Scientist: The target is a maleylpyruvate isomerase family mycothiol-dependent enzyme from an Actinomycetota bacterium.

Target sequence: MDAALARTIDAQVAGAAASHQRLLATLDRGLELAATSPAGAGALSDAACRAPSLLAGWSRGHLLSHIARNAESHVRMFQAATRGEVSEQYPGGKATRDREIDEGSSKSAVQLVADVRTAIYMLEAAWAAATETTWSGHGIKSHATKSSSTTPCRSESGCPPPT

Starting minibinder: MDLEELRELLKELKEGKGDEKEIIQKIESVIDDMPPPKSIEEALLQYAETLEYYAELLVDDPDLAEYRNSVIKKYKKK

Backbone model:
């Protein structure tokens, strides 16, 4: 890996980590407000987590659950790549991914934020543990996934079942 | 569909130009059709853009708009 590419990767990792810090600060502020003024603007109460989001059929809890599950999927891929292995991003396909998001979405606001924080910290740890083996990159199974690369999802509120 | 299209749509969403609902539907289509990453570098880029998108949706009501503005300022080169 040449020096210019290494600097680009470092910049992208730093940018994502900065986004993590901003997200966590926003979520922590929302929890703090919920504890002192639960009906107030910006409060991330349990009720606020049940509120609809801009995505049809998804609540704010779904968005938080998705962020956690997505970070966890990248932890798996990065840890496997650091070991010189290949991993699927979503074992069990999109239907399993969607079910896990939905199952996590009903948690309390505190637990939803805790899941996001834990997943983000694990992902940042996986980035910090990355070596040249990780970034030299035969590590992602981009062509062997039977269902996710050949049957794109198009439906009102979700993805098609895995094939 | 690729990361460049996702980046451009996310930029439009953050700037508030055009029909927000239509932009979100296009972003969801791009994400649904996005192939698995071909490399760890591509996985990092896909993660970063997807994170920004779902974080943007979290601040969709006015009481969280401060997060959106803060992310735009800090994410662009400091």
């Amino acid at each position: 890996m040449d020096a210019a590419l290494a600097r680009t990767i470092d910049a992208q990792v730093a940018g994502a980590a900065a986004s993590h810090q901003r997200l966590l600060a926003t979520l922590d502020r929302g929890l703090e407000l919920a504890a002192t003024s639960p009906a107030g603007a910006g409060a991330l109460s349990d009720a606020a987590c049940r509120a609809p989001s801009l995505l049809a059929g998804w609540s704010r809890g779904h968005l938080l659950s998705h962020i956690a599950r997505n970070a966890e999927s990248h932890v798996r891929m990065f840890q496997a790549a650091t070991r010189g292995e290949v991993s699927e991003q979503y074992p069990g396909g999109k239907a399993t991914r969607d079910r896990e998001i939905d199952e996590g979405s009903s948690k309390s606001a505190v637990q939803l934020v805790a899941d996001v924080r834990t997943a983000i910290y694990m992902l940042e740890a996986a980035w910090a543990a990355a070596t040249e083996t990780t970034w030299s990159g035969h590590g992602i199974k981009s062509h062997a996934t039977k269902s996710s690369s050949t049957t794109p999802c198009r439906s009102e509120s979700g993805c098609p079942p895995p094939t | 569909m690729d990361l460049e299209e996702l980046r451009e749509l996310l930029k439009e969403l953050k700037e508030g130009k055009g029909d927000e609902k239509e932009i979100i539907q296009k972003i969801e289509s791009v994400i649904d059709d996005m192939p698995p990453p071909k490399s760890i570098e591509e996985a990092l880029l896909q993660y970063a853009e997807t994170l920004e998108y779902y974080a943007e949706l979290l601040v969709d009501d006015p009481d969280l708009a401060e997060y959106r503005n803060s992310v735009i300022k800090k994410y662009k080169k400091k």

Colleague: Every structure and every effect on binding here is a computational prediction, not a measurement.

Scientist: Is binding to the target diminished in the binder's Glu41 to Ala variant?

Colleague: No; it is predicted to be enhanced. In helix 3, glutamate only grazes target Leu5, while alanine brushes target Trp135. Removing a charge near these hydrophobic residues may help. This becomes the running best.

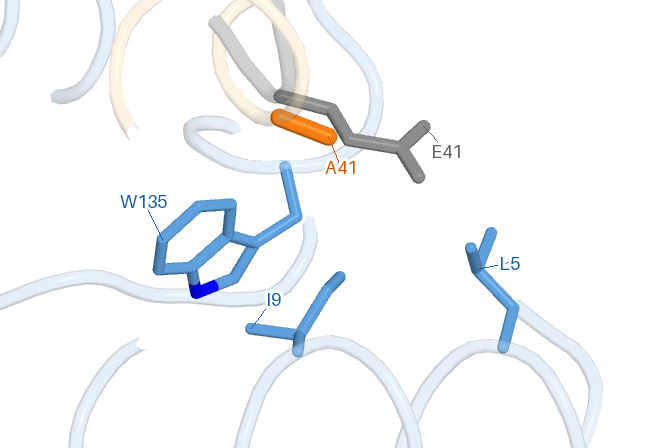
Glu41 to Ala, with the old side chain gray, the new one orange, and target Leu5, Ile9 and Trp135 blue. The close-ups each come from a single predicted structure, whose polar contacts are dashed; some don't hold up in repeat predictions, and the text doesn't count them.

Scientist: Is the variant with Ala43 to His and Glu52 to Tyr predicted to bind more strongly?

Colleague: No, far more weakly in the prediction. Alanine lightly touches target His74, Met77 and Phe78; histidine presses against His74, and the binder shifts. Tyrosine loses glutamate's hydrogen bond to target Ser19 and salt bridge to Arg22. Either helix 3 swap could be responsible.

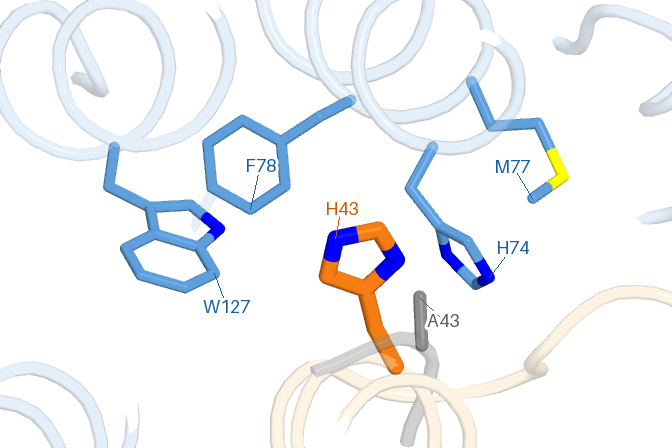
Ala43 to His, with target His74, Met77, Phe78 and Trp127.

Scientist: Hypothetically, would Leu51 to Gln with Glu52 to Leu make binding worse or better?

Colleague: Far worse, as modelled. Leu51 ordinarily rests against target Ser19 and His20, and Glu52 bonds with Ser19 and Arg22. The variant cannot be placed reliably, so its contacts are unknown, but reversing this hydrophobic and polar pattern may spoil both interactions.

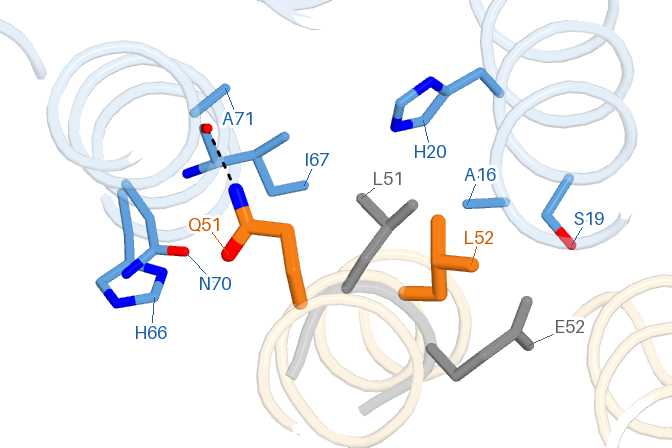
Leu51 to Gln and Glu52 to Leu, with target residues including Ser19 and His20.

Scientist: Could Ala41 to Pro with Leu44 to Met weaken the interaction?

Colleague: Yes, it is predicted to. Proline sits more fully against target Trp135, and methionine keeps leucine's target partners: Gln12, Val13, Trp127 and Trp135. The contacts don't explain the decline; proline's backbone constraint or methionine's flexibility might.

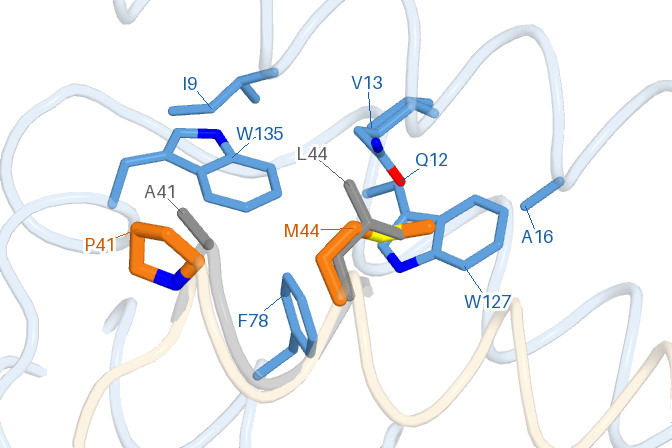
Ala41 to Pro and Leu44 to Met, with target residues including Val13, Trp127 and Trp135.

Scientist: Is binding diminished with Leu44 to Ala and Tyr75 to Phe?

Colleague: Yes, predicted binding is diminished. Alanine keeps target Trp135 but loses Gln12, Val13 and Trp127, and the shifted binder gives up Glu52's polar bonds. Neither residue at binder position 75 steadily touches the target, so an underfilled hydrophobic patch is plausible, though the swaps aren't separated.

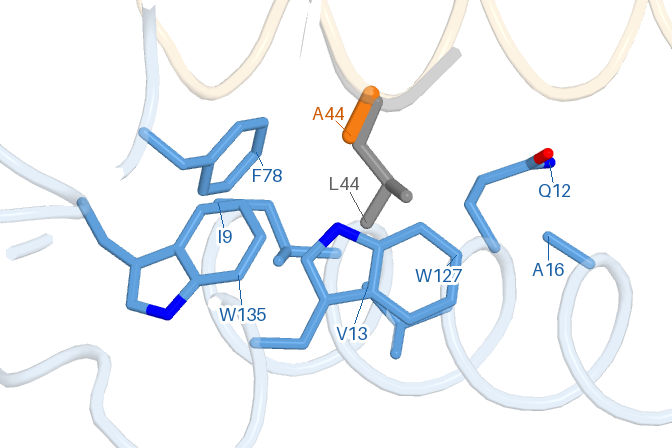
Leu44 to Ala, with target residues including Gln12, Val13, Trp127 and Trp135.

Scientist: Is the Glu28 to Asp variant predicted to bind more strongly?

Colleague: No, it is predicted to bind more weakly. Both side chains reach target Leu55 from helix 2, but binder Leu57 loses that leucine. The shorter side chain may disturb local packing, despite a new salt bridge from binder Asp32 to target Lys94.

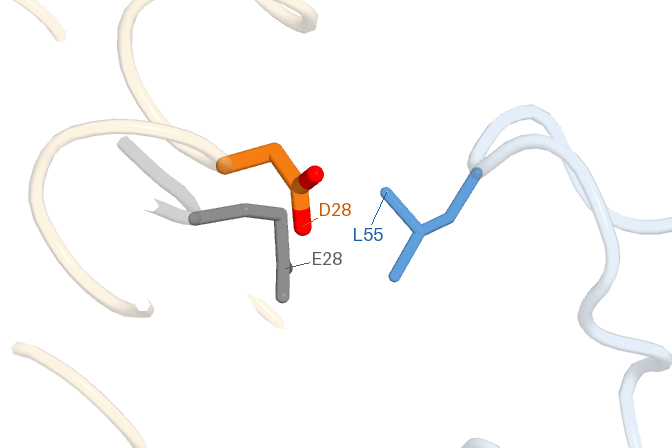
Glu28 to Asp, with target Leu55.

Scientist: Would Glu28 to Ile with Pro37 to Ile make this binder worse or better?

Colleague: Far worse, by prediction. Position 28 loses target Leu55, and the binder moves. In the binder's loop, Ile37 skims target Gly139 and Ile140, where proline skims Met77, Gln89 and Ile140. Lost packing or a loosened loop could contribute.

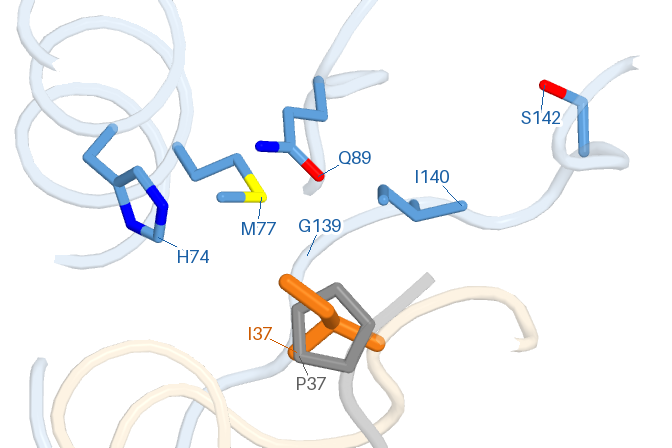
Pro37 to Ile, with target residues including Met77, Gly139 and Ile140.

Scientist: Could Lys38 to Arg weaken the interaction?

Colleague: Unlikely; predicted binding stays similar. Both are positively charged and only graze target His138 from the loop. The running best keeps lysine.

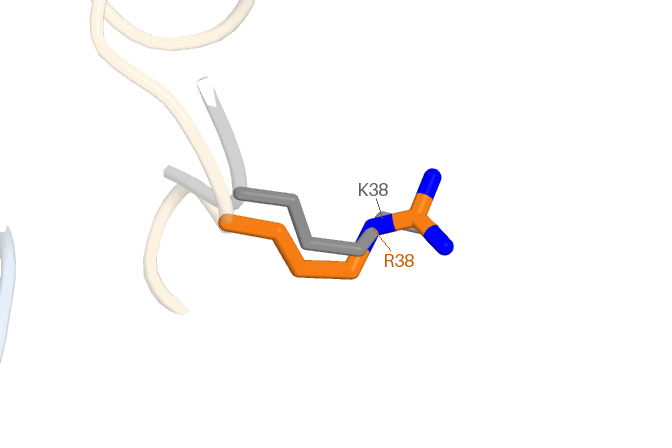
Lys38 to Arg, with no target residue close enough to draw.

Scientist: Is binding diminished in the Ala43 to Gln variant?

Colleague: Yes, diminished in the prediction. Glutamine leans on target Met77, which alanine only brushes. The binder shifts, and its Ile24 and Glu28 lose target Leu54 and Leu55. Together with the histidine variant, this suggests little room at position 43.

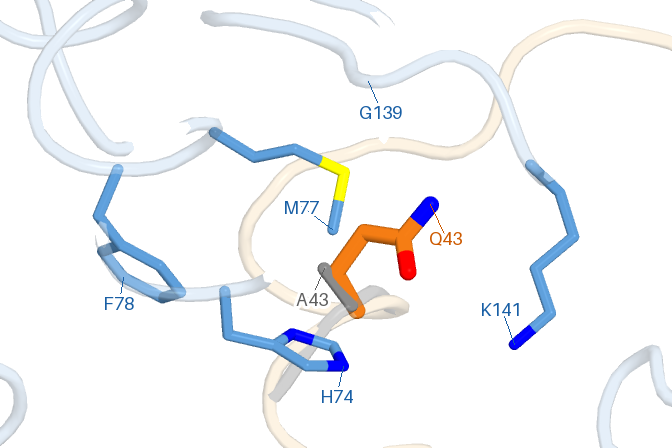
Ala43 to Gln, with target residues including His74, Met77 and Phe78.

Scientist: Is the Asp61 to Asn variant predicted to bind more strongly?

Colleague: No, it appears comparable. Aspartate's faint contacts with target Ala41 and Gly42 disappear, while a shift pairs binder Asp32 with target Lys94. The charge ending helix 3 seems dispensable here, but the swap isn't kept.

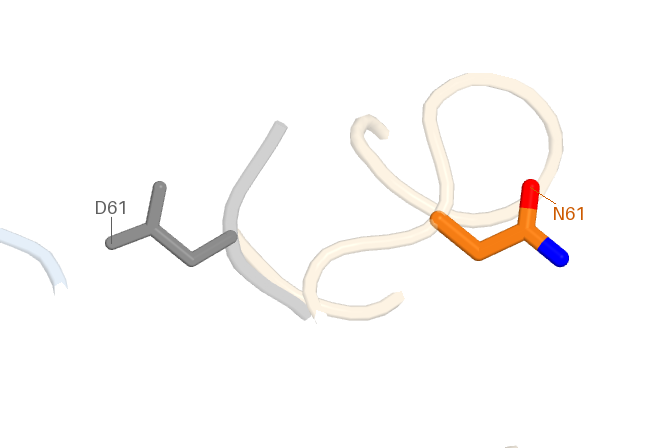
Asp61 to Asn, with the old binder laid onto the new pose and no target residue close enough to draw.

Scientist: Would Ile72 to Arg make binding worse or better?

Colleague: Neither, as computed. Isoleucine in helix 4 lies against target Arg22, whereas arginine finds no steady partner, so that contact seems to matter little. The running best stands.

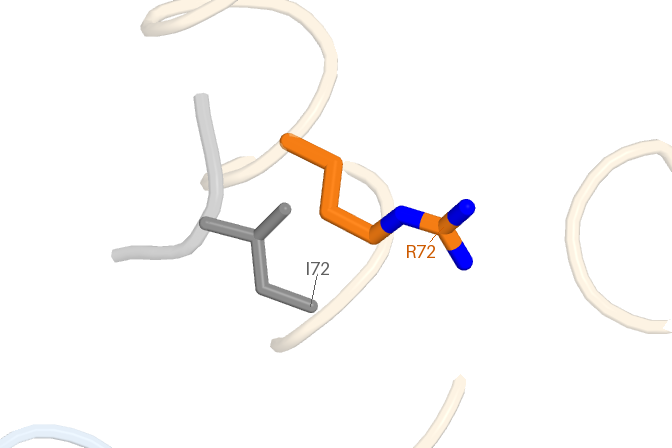
Ile72 to Arg, with the old binder overlaid on the new pose and no target residue near enough to draw.

Scientist: Could Glu28 to Gln with Leu58 to Val weaken the interaction?

Colleague: Unlikely; it is expected to strengthen it. Glutamine retains target Leu55, and valine retains target Leu63 and Leu64 while adding Arg60. The binder resettles: its Tyr54 meets target Trp58, its Ala55 meets target Leu23, and its Asp61 replaces Glu52 in the salt bridge to target Arg22. Smaller valine may allow a closer fit, but neither swap can be credited alone. Both enter the running best.

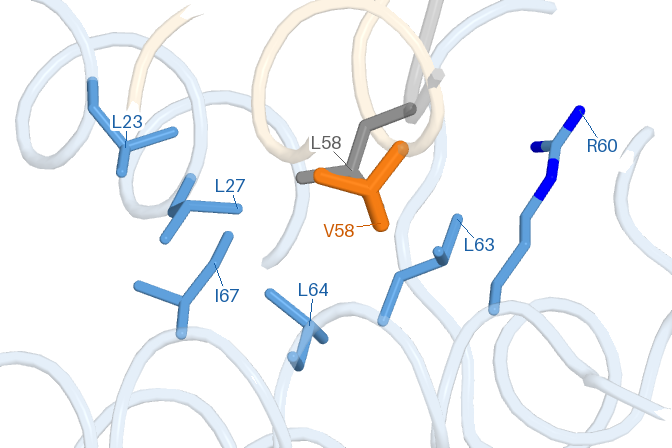
Leu58 to Val, with target residues including Arg60, Leu63 and Leu64.

Scientist: Is binding diminished with Tyr54 to Met and Val58 to Glu?

Colleague: Yes, predicted binding is greatly diminished. Methionine keeps target Leu63, His66 and Ile67 but loses Leu55 and Trp58. Glutamate forms a salt bridge with target Arg60, yet lies against Leu63 and Leu64. Losing the ring, putting charge among leucines, or both may outweigh that bridge.

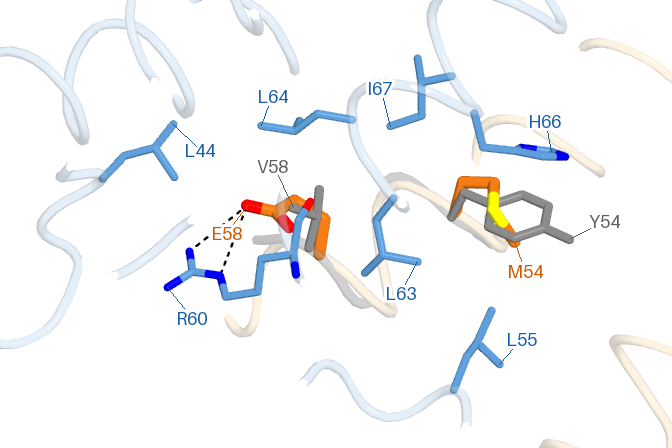
Tyr54 to Met and Val58 to Glu, with target residues including Leu55, Arg60 and Leu63.

Scientist: Is the variant with Pro36 to Leu and Leu57 to Tyr predicted to bind more strongly?

Colleague: No, much weaker binding is predicted. Binder loop position 36 trades target Ser142 for Gln89. Leu57 nestles among target Leu54, Leu55 and Leu63, but tyrosine merely grazes Leu54 as the binder shifts. The ring may not fit, though losing proline could also matter.

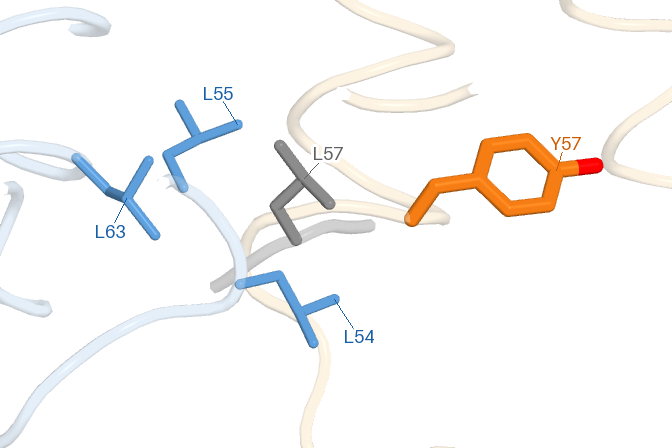
Leu57 to Tyr, with target Leu54, Leu55 and Leu63.

Scientist: Would Leu64 to Pro with Arg68 to Tyr make this binder worse or better?

Colleague: Worse, as modelled. The binder's loop leucine touches target Ser19 and Arg22, and proline loses both. Tyrosine, like arginine, meets target Gly15 from helix 4. Lost loop packing is a possible cause, though not isolated.

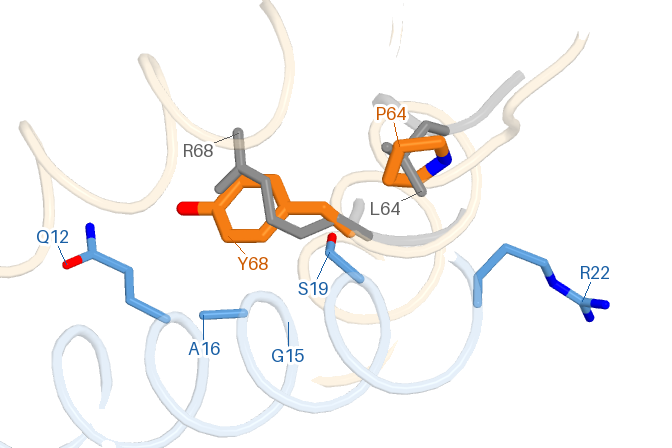
Leu64 to Pro and Arg68 to Tyr, with target residues including Gly15, Ser19 and Arg22.

Scientist: Could the binder swaps Tyr53 to His and Leu64 to Arg weaken the interaction?

Colleague: Yes, weakening is predicted. Position 53 brushes target Leu55 either way. Arginine leaves target Ser19 and Arg22 and just reaches Leu54, while the shifted binder loses Glu52's hydrogen bond. Repulsion from target Arg22 might contribute.

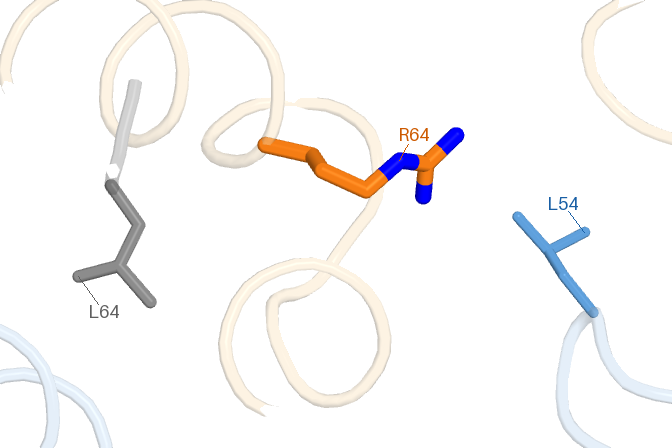
Leu64 to Arg, with target Leu54 and the old binder laid onto the new pose.

Scientist: Is binding diminished with Ile40 to Gly and Pro62 to Leu?

Colleague: No; predicted binding is enhanced. Isoleucine's packing against target Phe78, Ala81 and Trp135 gives way to backbone-to-backbone hydrogen bonds, from binder Gly40 to target Thr134 and binder Ala41 to target Trp135. Glycine may let the backbones approach. In the binder's loop, Leu62 reaches target Arg60, where proline has no steady partner. Either swap may help, and both join the running best.

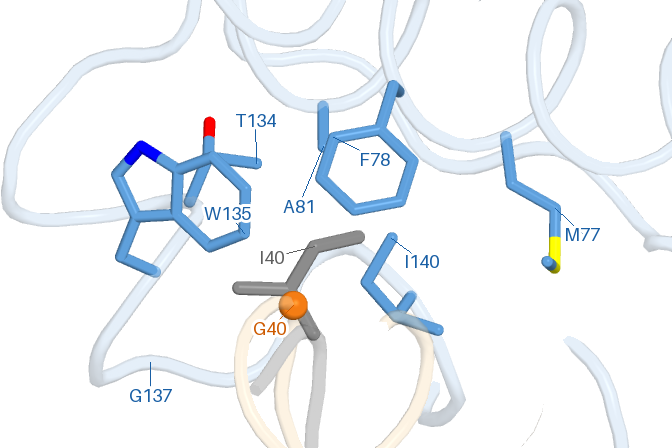
Ile40 to Gly, with target residues including Phe78, Thr134 and Trp135.

Scientist: Is the Glu20 to Gly variant predicted to bind more strongly?

Colleague: No, it appears comparable. Helix 2 loses only a glancing contact with target Leu54, and the swap isn't kept.

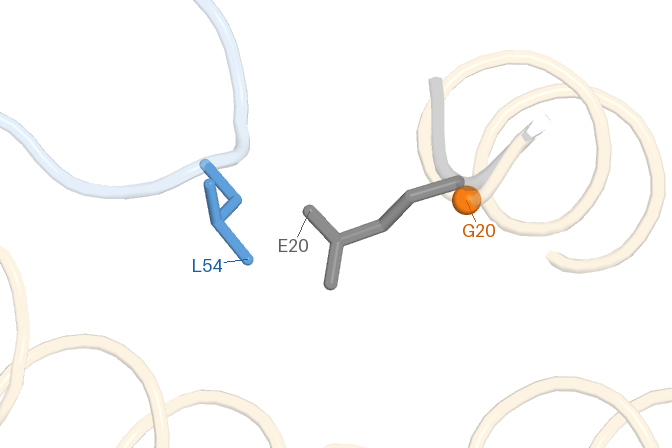
Glu20 to Gly, with target Leu54.

Scientist: Which design is best overall?

Colleague: The one carrying Glu28 to Gln, Ile40 to Gly, Glu41 to Ala, Leu58 to Val and Pro62 to Leu. It is predicted to bind far better than the start, with a confidently modelled interface.

Final sequence: MDLEELRELLKELKEGKGDEKEIIQKIQSVIDDMPPPKSGAEALLQYAETLEYYAELVVDDLDLAEYRNSVIKKYKKK

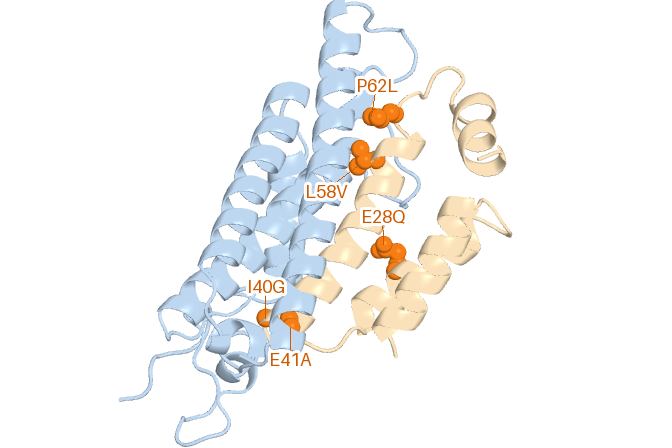
The final complex, with the target pale blue, the binder pale orange and changed side chains as orange spheres.

Scientist: What does this target want from a binder?

Colleague: The predictions favor a largely hydrophobic face on binder helix 3. Leu44 fills the patch at target Val13, Trp127 and Trp135. Binder Tyr47, never swapped, hydrogen-bonds to target His20, which binder Leu51 also touches. The binder's aromatic Tyr54 and aliphatic Leu57 and Val58 surround target Leu63, while its acidic Glu52 pairs with target Ser19 and Arg22.

They also favor small residues at binder positions 40, 41 and 43, with Gln28 against target Leu55 and Leu62 against target Arg60. Avoid aspartate at 28 and bulk at 43. Paired swaps also caution, less decisively, against shrinking binder Leu44, replacing Glu52, removing the ring at 54, adding one at 57, charging 58, or putting proline or arginine at 64.